User: How can a nanobody grip a site where acidic and basic side chains sit among aromatic rings? The target is a PPC domain-containing protein from Gammaproteobacteria.

Target: MNSKEMGSGPVLVVGYQAGSDCGGLSESNLSADKGNWLHYSVEVPAGMSSLQVNIAGGSGDADLYVREGSQPTLSSYDCRPWVDGNEESCSIDNPAATSWHISIYGYSDFSGVSLNAQWQP

Starting nanobody: QVQLVESGGGLVQAGGSLRLSCTASGRTSDLDVMAWFRQAPGKERDRVSAISLNRDDTWYHDSVKGRFTISRDNAKNTVYLQMNSLKPEDTAVYYCAAAEEDGRPYEEDVDYWGQGTQVTVSS

The two are predicted to dock like this:
């Protein structure tokens, strides 16, 4: 999206500009078999007060893992809620301005799961 | 190749407390999680609590959350279950469990079981 791909045309472009405002990642209808991973990442800008990551919905047991700077593993992560089912959240206060890796592990087969990750100033 | 020995069970009045211990011996470096299960008479063996041996993350079944606390002493290869505010429905044989794969294991995911220790809560 973006927006710097244009010349001096619509300077008053609604919807033009990412920056230090909120932003994130949204995925839906996710699935994986037991033992398998889905891996995502976001780049969090400087100066954000929070990064909120949620999974929800679907069936099975998907486990959420979040890690600053590199992909999580079962033993390396900054947050995992470690609960049954697919309703899981990680909240990171004052996230570093770097990549944040968000992974979903199939503790059992899962399907229909949504992922939402958002940072906010 | 791993042996689990529980202790600390007994008879206690409702509202009382007990602390269970489970000591692991043998090839314990392969374990990623230890857990407690319980089985009331005539019932299936149910999950109670689990602790990750890498990072000490904990999980509790909703029926015990806020009353039971799982913890461990790495130096002693021992996991504890502190049981407070005990109720008659907590009466069961409590089993220590361990698994080589991380998680909040269901009975079929457990690799090693202890012999069990009886907890009886009288009203």
């Amino acid at each position: 999206m973006n927006s710097k791909e244009m010349g001096s045309g619509p300077v008053l472009v609604v919807g033009y500009q990412a920056g230090s405002d909120c932003g994130g990642l949204s995925e839906s209808n996710l699935s994986a078999d037991k033992g398998n991973w889905l891996h995502y990442s976001v780049e969090v800008p400087a100066g954000m007060s929070s990064l909120q990551v949620n999974i929800a919905g679907g069936s099975g047991d998907a486990d959420l893992y979040v890690r600053e700077g590199s992909q999580p593993t079962l033993s390396s992560y900054d947050c995992r809620p470690w609960v049954d089912g697919n309703e899981e959240s990680c909240s990171i206060d004052n996230p570093a301005a770097t990549s944040w890796h968000i992974s979903i592990y199939g503790y059992s087969d899962f399907s229909g799961v949504s992922l939402n990750a958002q940072w906010q100033p | 190749q791993v042996q689990l020995v529980e202790s600390g069970g007994g008879l206690v009045q409702a509202g009382g407390s007990l602390r269970l211990s489970c000591t692991a011996s043998g090839r314990t470096s392969d374990l990623d999680v230890m857990a407690w299960f319980r089985q009331a008479p005539g019932k299936e063996r149910d999950r109670v609590s689990a602790i990750s041996l890498n990072r000490d993350d904990t999980w509790y079944h909703d029926s015990v959350k806020g009353r039971f606390t799982i913890s461990r002493d790495n130096a002693k290869n021992t996991v504890y279950l502190q049981m407070n505010s005990l109720k008659p429905e907590d009466t069961a044989v409590y089993y220590c469990a361990a698994a080589e794969e991380d998680g909040r294991p269901y009975e079929e995911d457990v690799d090693y079981w202890g012999q069990g220790t009886q907890v009886t809560v009288s009203s």

Model: It has to cover nonpolar surface while giving partners to the charges it shields from water. All structures and outcomes here are computed predictions, with nothing measured experimentally. Numbering is sequential along each chain, not by an antibody scheme.

At the start, the binder's CDR2 loop meets target Tyr77, Arg80 and Trp82. Its CDR3 loop reaches target Lys34, Arg80, Tyr107 and the acidic cluster of Asp61, Asp63 and Asp84.

User: What does D57M+R104S do?

Model: Predicted binding is greatly reduced. In the parent sequence, binder Asp57 hydrogen-bonds to target Tyr77 and forms a salt bridge with Arg80, while binder Arg104 pairs with the acidic cluster. Both replacements are uncharged, so either could be responsible. The design has no reliable placement on the target, leaving its new contacts unknown.

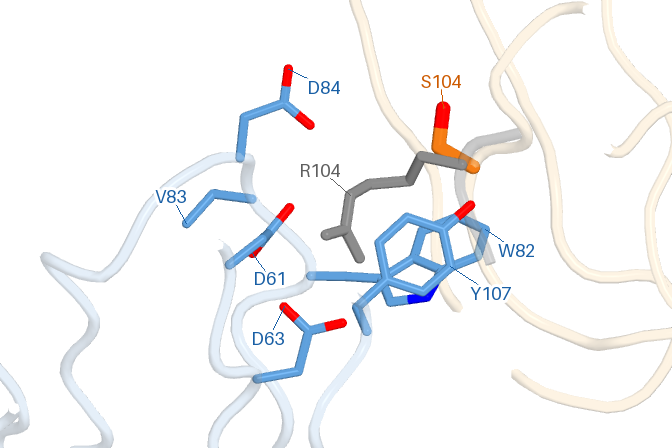
R104S is overlaid on the parent pose near target Asp61, Asp63 and Asp84, with the old side chain gray, the new one orange and target residues blue. Throughout, dashed lines are the polar contacts of just the one model drawn; the description keeps to bonds found in a majority of the models.

User: And N54D+D57G?

Model: Predicted affinity is much lower, and the binding position is uncertain. Binder Asn54 has no consistent contact to lose, whereas glycine at 57 removes the side chain that meets target Tyr77, Arg80 and Trp82. That loss is a plausible cause, though the new charge at 54 may contribute.

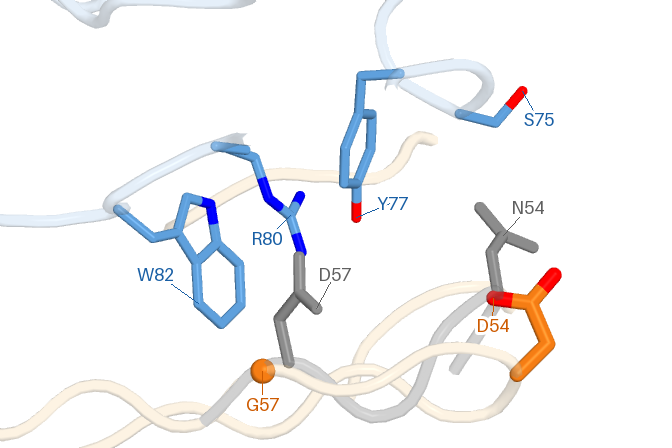
D57G and N54D are shown with target Tyr77, Arg80 and Trp82.

User: What about R55Y+T58I+D102F+R104Y?

Model: This design has sharply reduced predicted binding and no dependable pose. Aromatic rings cannot reproduce the salt bridges from binder Asp102 to target Arg80, or from binder Arg104 to the acidic cluster. Those losses probably matter, but cannot be separated from the CDR2 mutations.

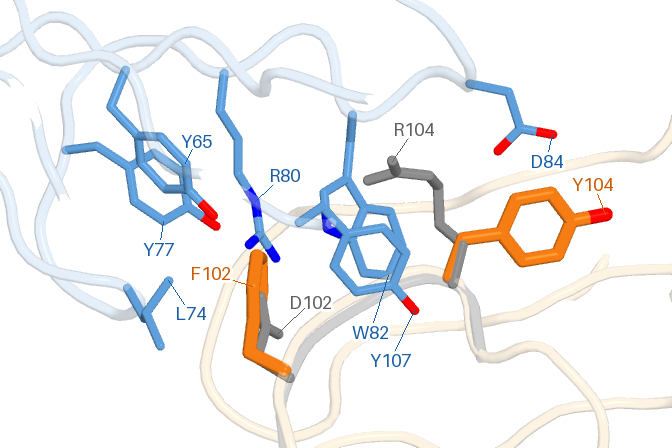
R104Y and D102F are overlaid on the parent pose beside target Arg80, Trp82 and Asp84.

User: How does I51M+D57E+D102E+G103L fare?

Model: Predicted binding is improved, and this becomes the parent sequence. Binder Glu57 and Glu102 keep the salt bridges to target Arg80, each with a side chain one carbon longer. Glu57 now rests against target Tyr77 and Arg80, and Glu102 against Leu74, Ser75 and Arg80. Binder Leu103 covers target Leu74 and Tyr105, where glycine offers almost no contact. Binder position 51 still only grazes target Trp82. Better packing with charges preserved is a likely explanation, though no single mutation can take the credit.

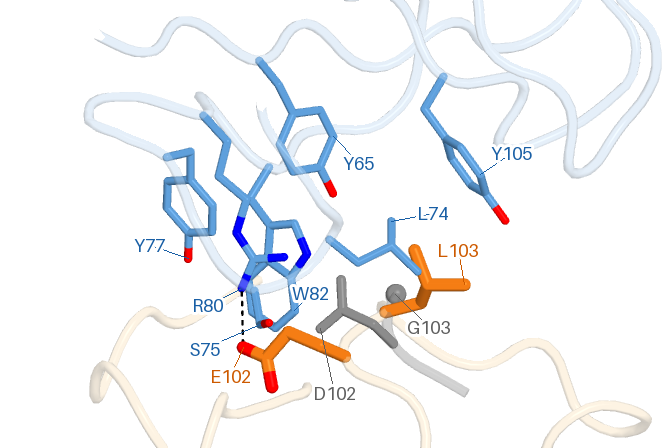
D102E and G103L appear with target Leu74, Ser75, Arg80 and Tyr105.

User: What happens with L103I+P105S+Y106W+D109N?

Model: Predicted affinity is far lower than the new parent's. Binder Asn109 lacks the charge that pairs Asp109 with target Lys34. The mutations at 103 and 106 reshape side chains lying against target Leu74 and Tyr107 respectively, and losing proline may loosen CDR3. Without a trustworthy pose, these remain possibilities.

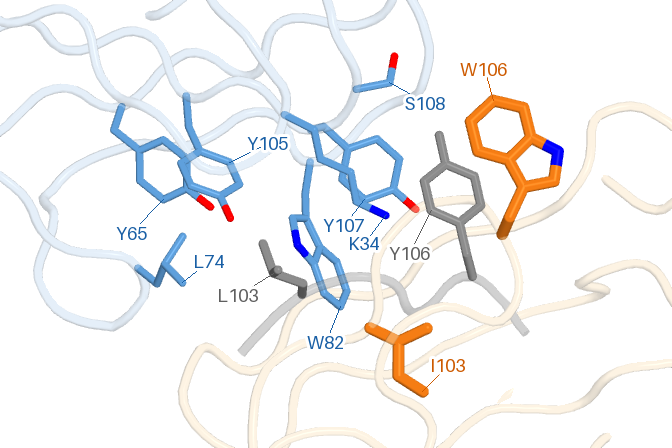
Y106W and L103I are placed on the parent pose near target Leu74, Tyr105 and Tyr107.

User: And V33I+S52R+R55E+L103T?

Model: Predicted binding is strongly reduced, with no clear docking arrangement. Arginine at binder position 52 may crowd target Trp82, where the small serine fits. Thr103 offers less nonpolar surface to target Leu74 and Tyr105, and Glu55 cannot donate arginine's hydrogen bonds to the target backbone.

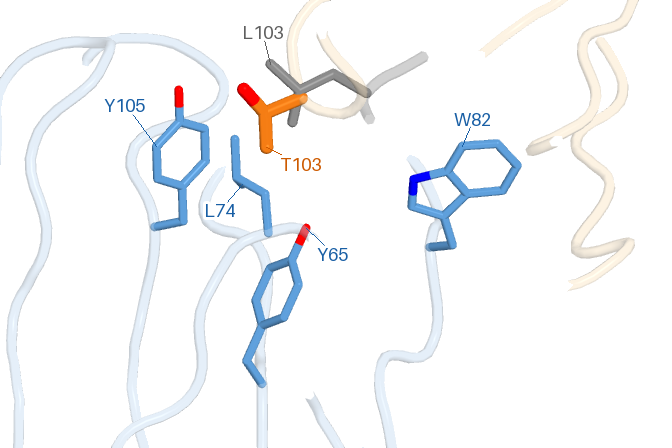
L103T is overlaid on the parent pose beside target Leu74 and Tyr105.

User: What does T58S+R104K give?

Model: Predicted affinity is lower, so the parent stays. Binder Lys104 retains arginine's contacts, including the salt bridges to the acidic cluster, and position 58 remains peripheral. Elsewhere, binder Arg47 loses its hydrogen bond to target Tyr107, while binder Tyr106 gains one to target Asp61. The contacts do not clearly explain the result, although arginine's broad, flat charged group may fit better.

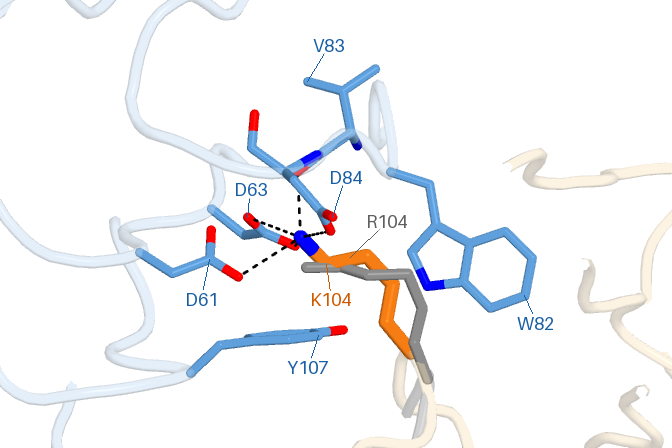
R104K is shown among target Asp61, Asp63, Trp82 and Asp84.

User: What about R55F+Y106L?

Model: Predicted affinity is higher, and both mutations join the parent sequence. Binder Phe55 gives up arginine's hydrogen bonds to the backbone of target Ser75 and Tyr77, and lies against those residues. Binder Leu106 keeps tyrosine's contact with target Tyr107. Burying a ring may cost less than burying a charge, but either mutation could supply the gain.

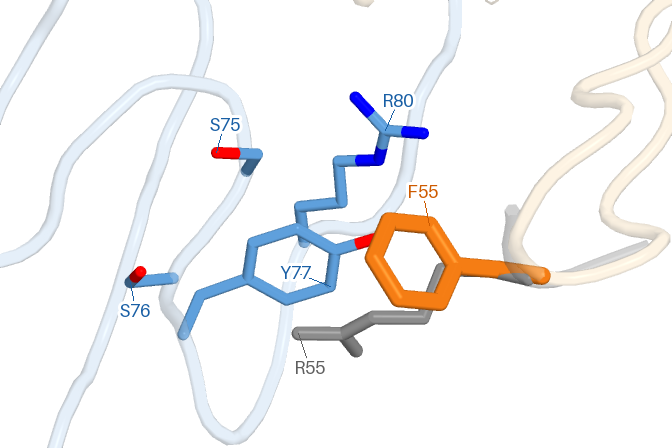
R55F appears beside target Ser75 and Tyr77.

User: How does R104E+P105D do?

Model: Predicted binding is greatly reduced, and no convincing complex forms in the prediction. Binder position 104 turns negative where it faces the target's acidic cluster, and Asp105 adds another acid next door. Charge repulsion is the natural inference.

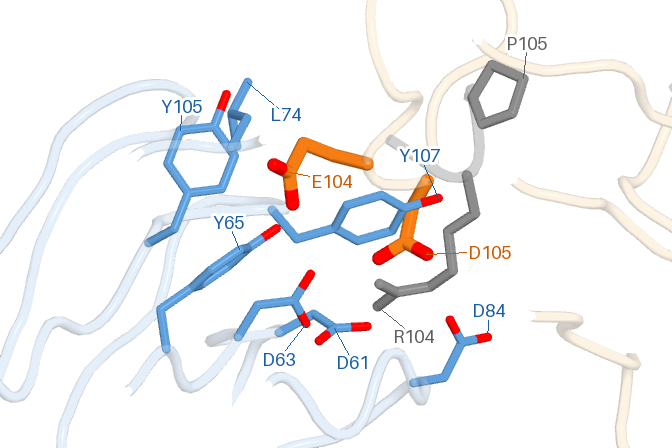
R104E and P105D are set on the parent pose near target Asp61, Asp63 and Asp84.

User: And E57N+L103G+R104P+L106F?

Model: The design has much lower predicted affinity and an unresolved pose. It removes the binder's charged partners for target Arg80 at position 57 and for the acidic cluster at 104, along with the leucine covering target Leu74. Proline also restricts the backbone at a position that hydrogen-bonds to target Tyr107.

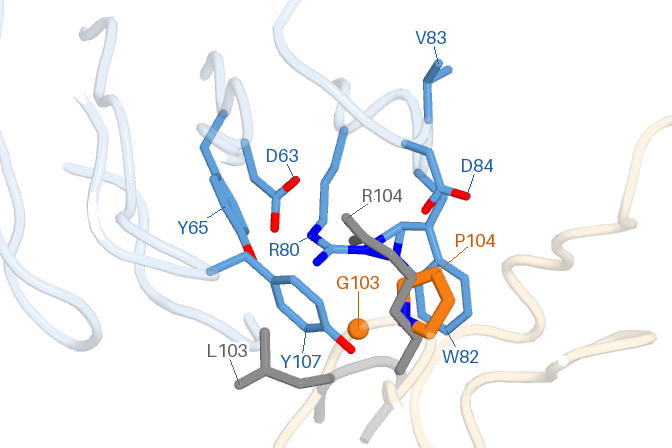
R104P and L103G are shown with target Asp63, Trp82, Asp84 and Tyr107.

User: What comes of F55G+T58I+L103F+L106F?

Model: Predicted binding is heavily reduced. Binder Gly55 loses phenylalanine's contact with target Ser75 and Tyr77. Binder Phe103 still meets target Leu74 but trades Tyr105 for Tyr107, while positions 58 and 106 keep their partners. Binder Glu101 also loses touch with target Leu74. Lost CDR2 packing and a rearranged CDR3 may both contribute.

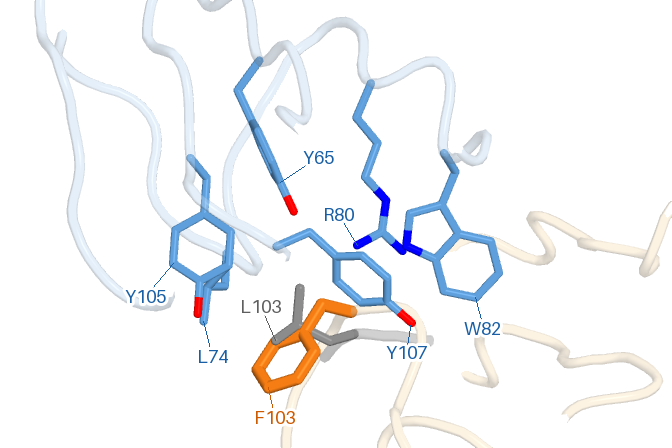
L103F appears with target Leu74, Tyr105 and Tyr107.

User: What about S52Y+L103S+P105G+E108F?

Model: Predicted affinity is far lower, and the nanobody cannot be placed with confidence. Binder Phe108 cannot form glutamate's salt bridge with target Lys34, and Ser103 is small and polar for the target's Leu74 and Tyr105 patch. Bulk at 52 and flexibility at binder position 105 could add to the cost.

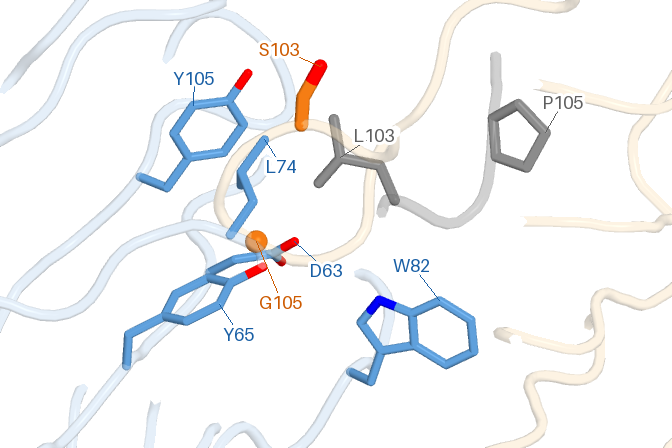
L103S and P105G are overlaid on the parent pose near target Leu74 and Tyr105.

User: And E57V+T58D+L103P+D109Y?

Model: Predicted binding is again sharply reduced. Binder positions 57 and 109 lose the acids that pair with target Arg80 and Lys34, and proline may distort the loop where binder Leu103 meets target Leu74. The pose is too uncertain to show any replacement contacts.

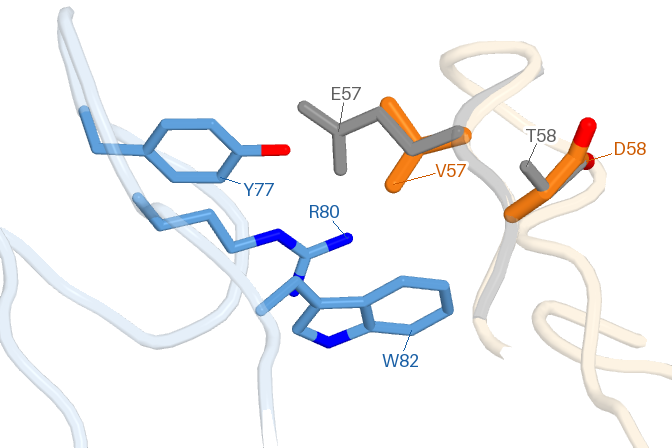
E57V and T58D are placed on the parent pose beside target Tyr77, Arg80 and Trp82.

User: How does M51I+E57N+L103G+R104P fare?

Model: Its predicted affinity is much lower, with no settled pose. M51I restores the starting residue at a marginal contact. The other mutations recur from E57N+L103G+R104P+L106F, which suggests that this shared set, stripping both charge pairing and packing, drives the loss.

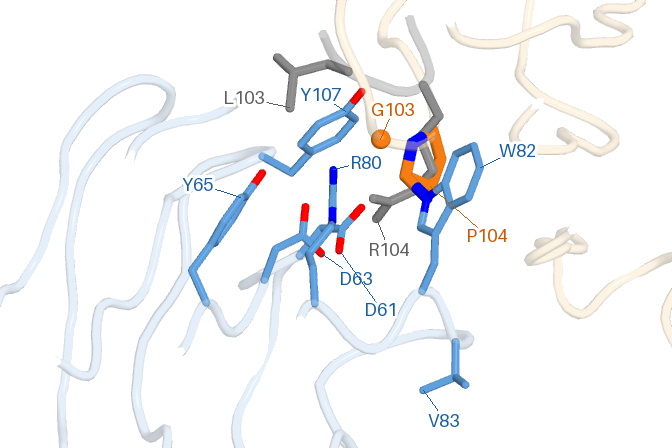
R104P and L103G appear with target Asp61, Asp63, Trp82 and Tyr107.

User: What does E102D+R104H do?

Model: Predicted binding is greatly reduced. Binder Asp102 keeps the salt bridge to target Arg80 but loses glutamate's packing against Leu74, Ser75 and Arg80. Binder His104 still touches target Trp82 and Tyr107, yet forms no salt bridge with the acidic cluster, probably because histidine is shorter and mostly neutral.

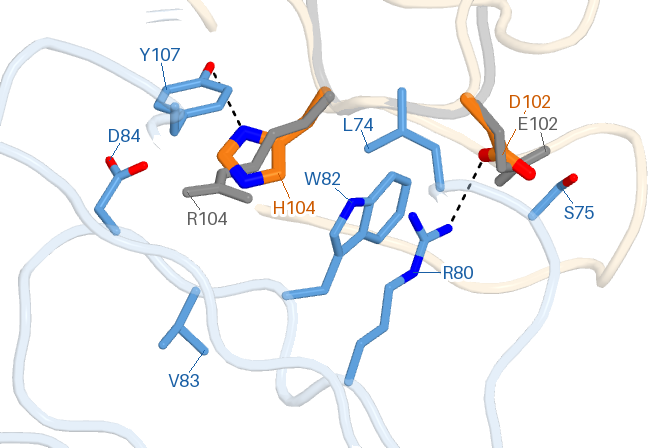
R104H and E102D are shown with target Arg80, Trp82, Asp84 and Tyr107.

User: Which design is best overall?

Model: It is the one carrying I51M+R55F+D57E+D102E+G103L+Y106L, with a confidently modelled interface and far higher predicted affinity than the start.

Final sequence: QVQLVESGGGLVQAGGSLRLSCTASGRTSDLDVMAWFRQAPGKERDRVSAMSLNFDETWYHDSVKGRFTISRDNAKNTVYLQMNSLKPEDTAVYYCAAAEEELRPLEEDVDYWGQGTQVTVSS

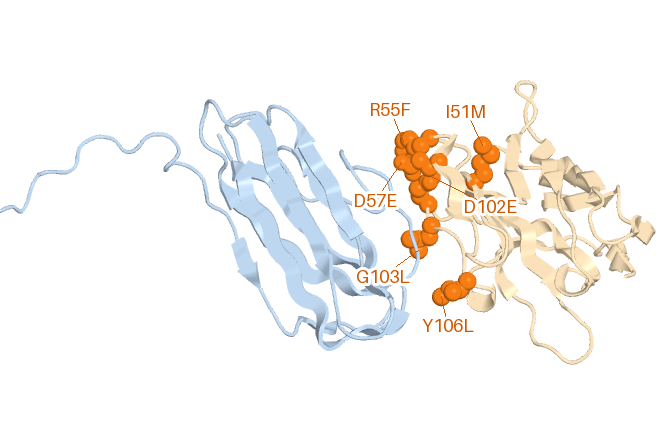
The final complex shows the target in pale blue and the binder in pale orange, with side chains that differ from the start as orange spheres.

User: So what does this target want from a binder?

Model: The predictions favor matched charges surrounded by close packing. At binder position 104 they favor arginine, which reaches target Asp61, Asp63 and Asp84 while lying against Trp82 and Tyr107. Every design replacing it fares worse, although each carries other mutations too. They also favor binder glutamates at 57 and 102 for target Arg80, and acids at 108 and 109 for target Lys34.

For packing, the favored design puts binder Phe55 on target Tyr77, Leu103 on target Leu74 and Tyr105, and Leu106 on target Tyr107. Binder Trp59 and Arg47 also contact target Trp82 and Asp84 respectively, but no mutation tests them.

The predictions disfavor designs that neutralize or reverse the paired charges, shrink the packing side chains, add bulk at binder position 52, or move proline into or out of the middle of CDR3. Because the mutations come in groups, these preferences are firmer for combinations than for any single residue.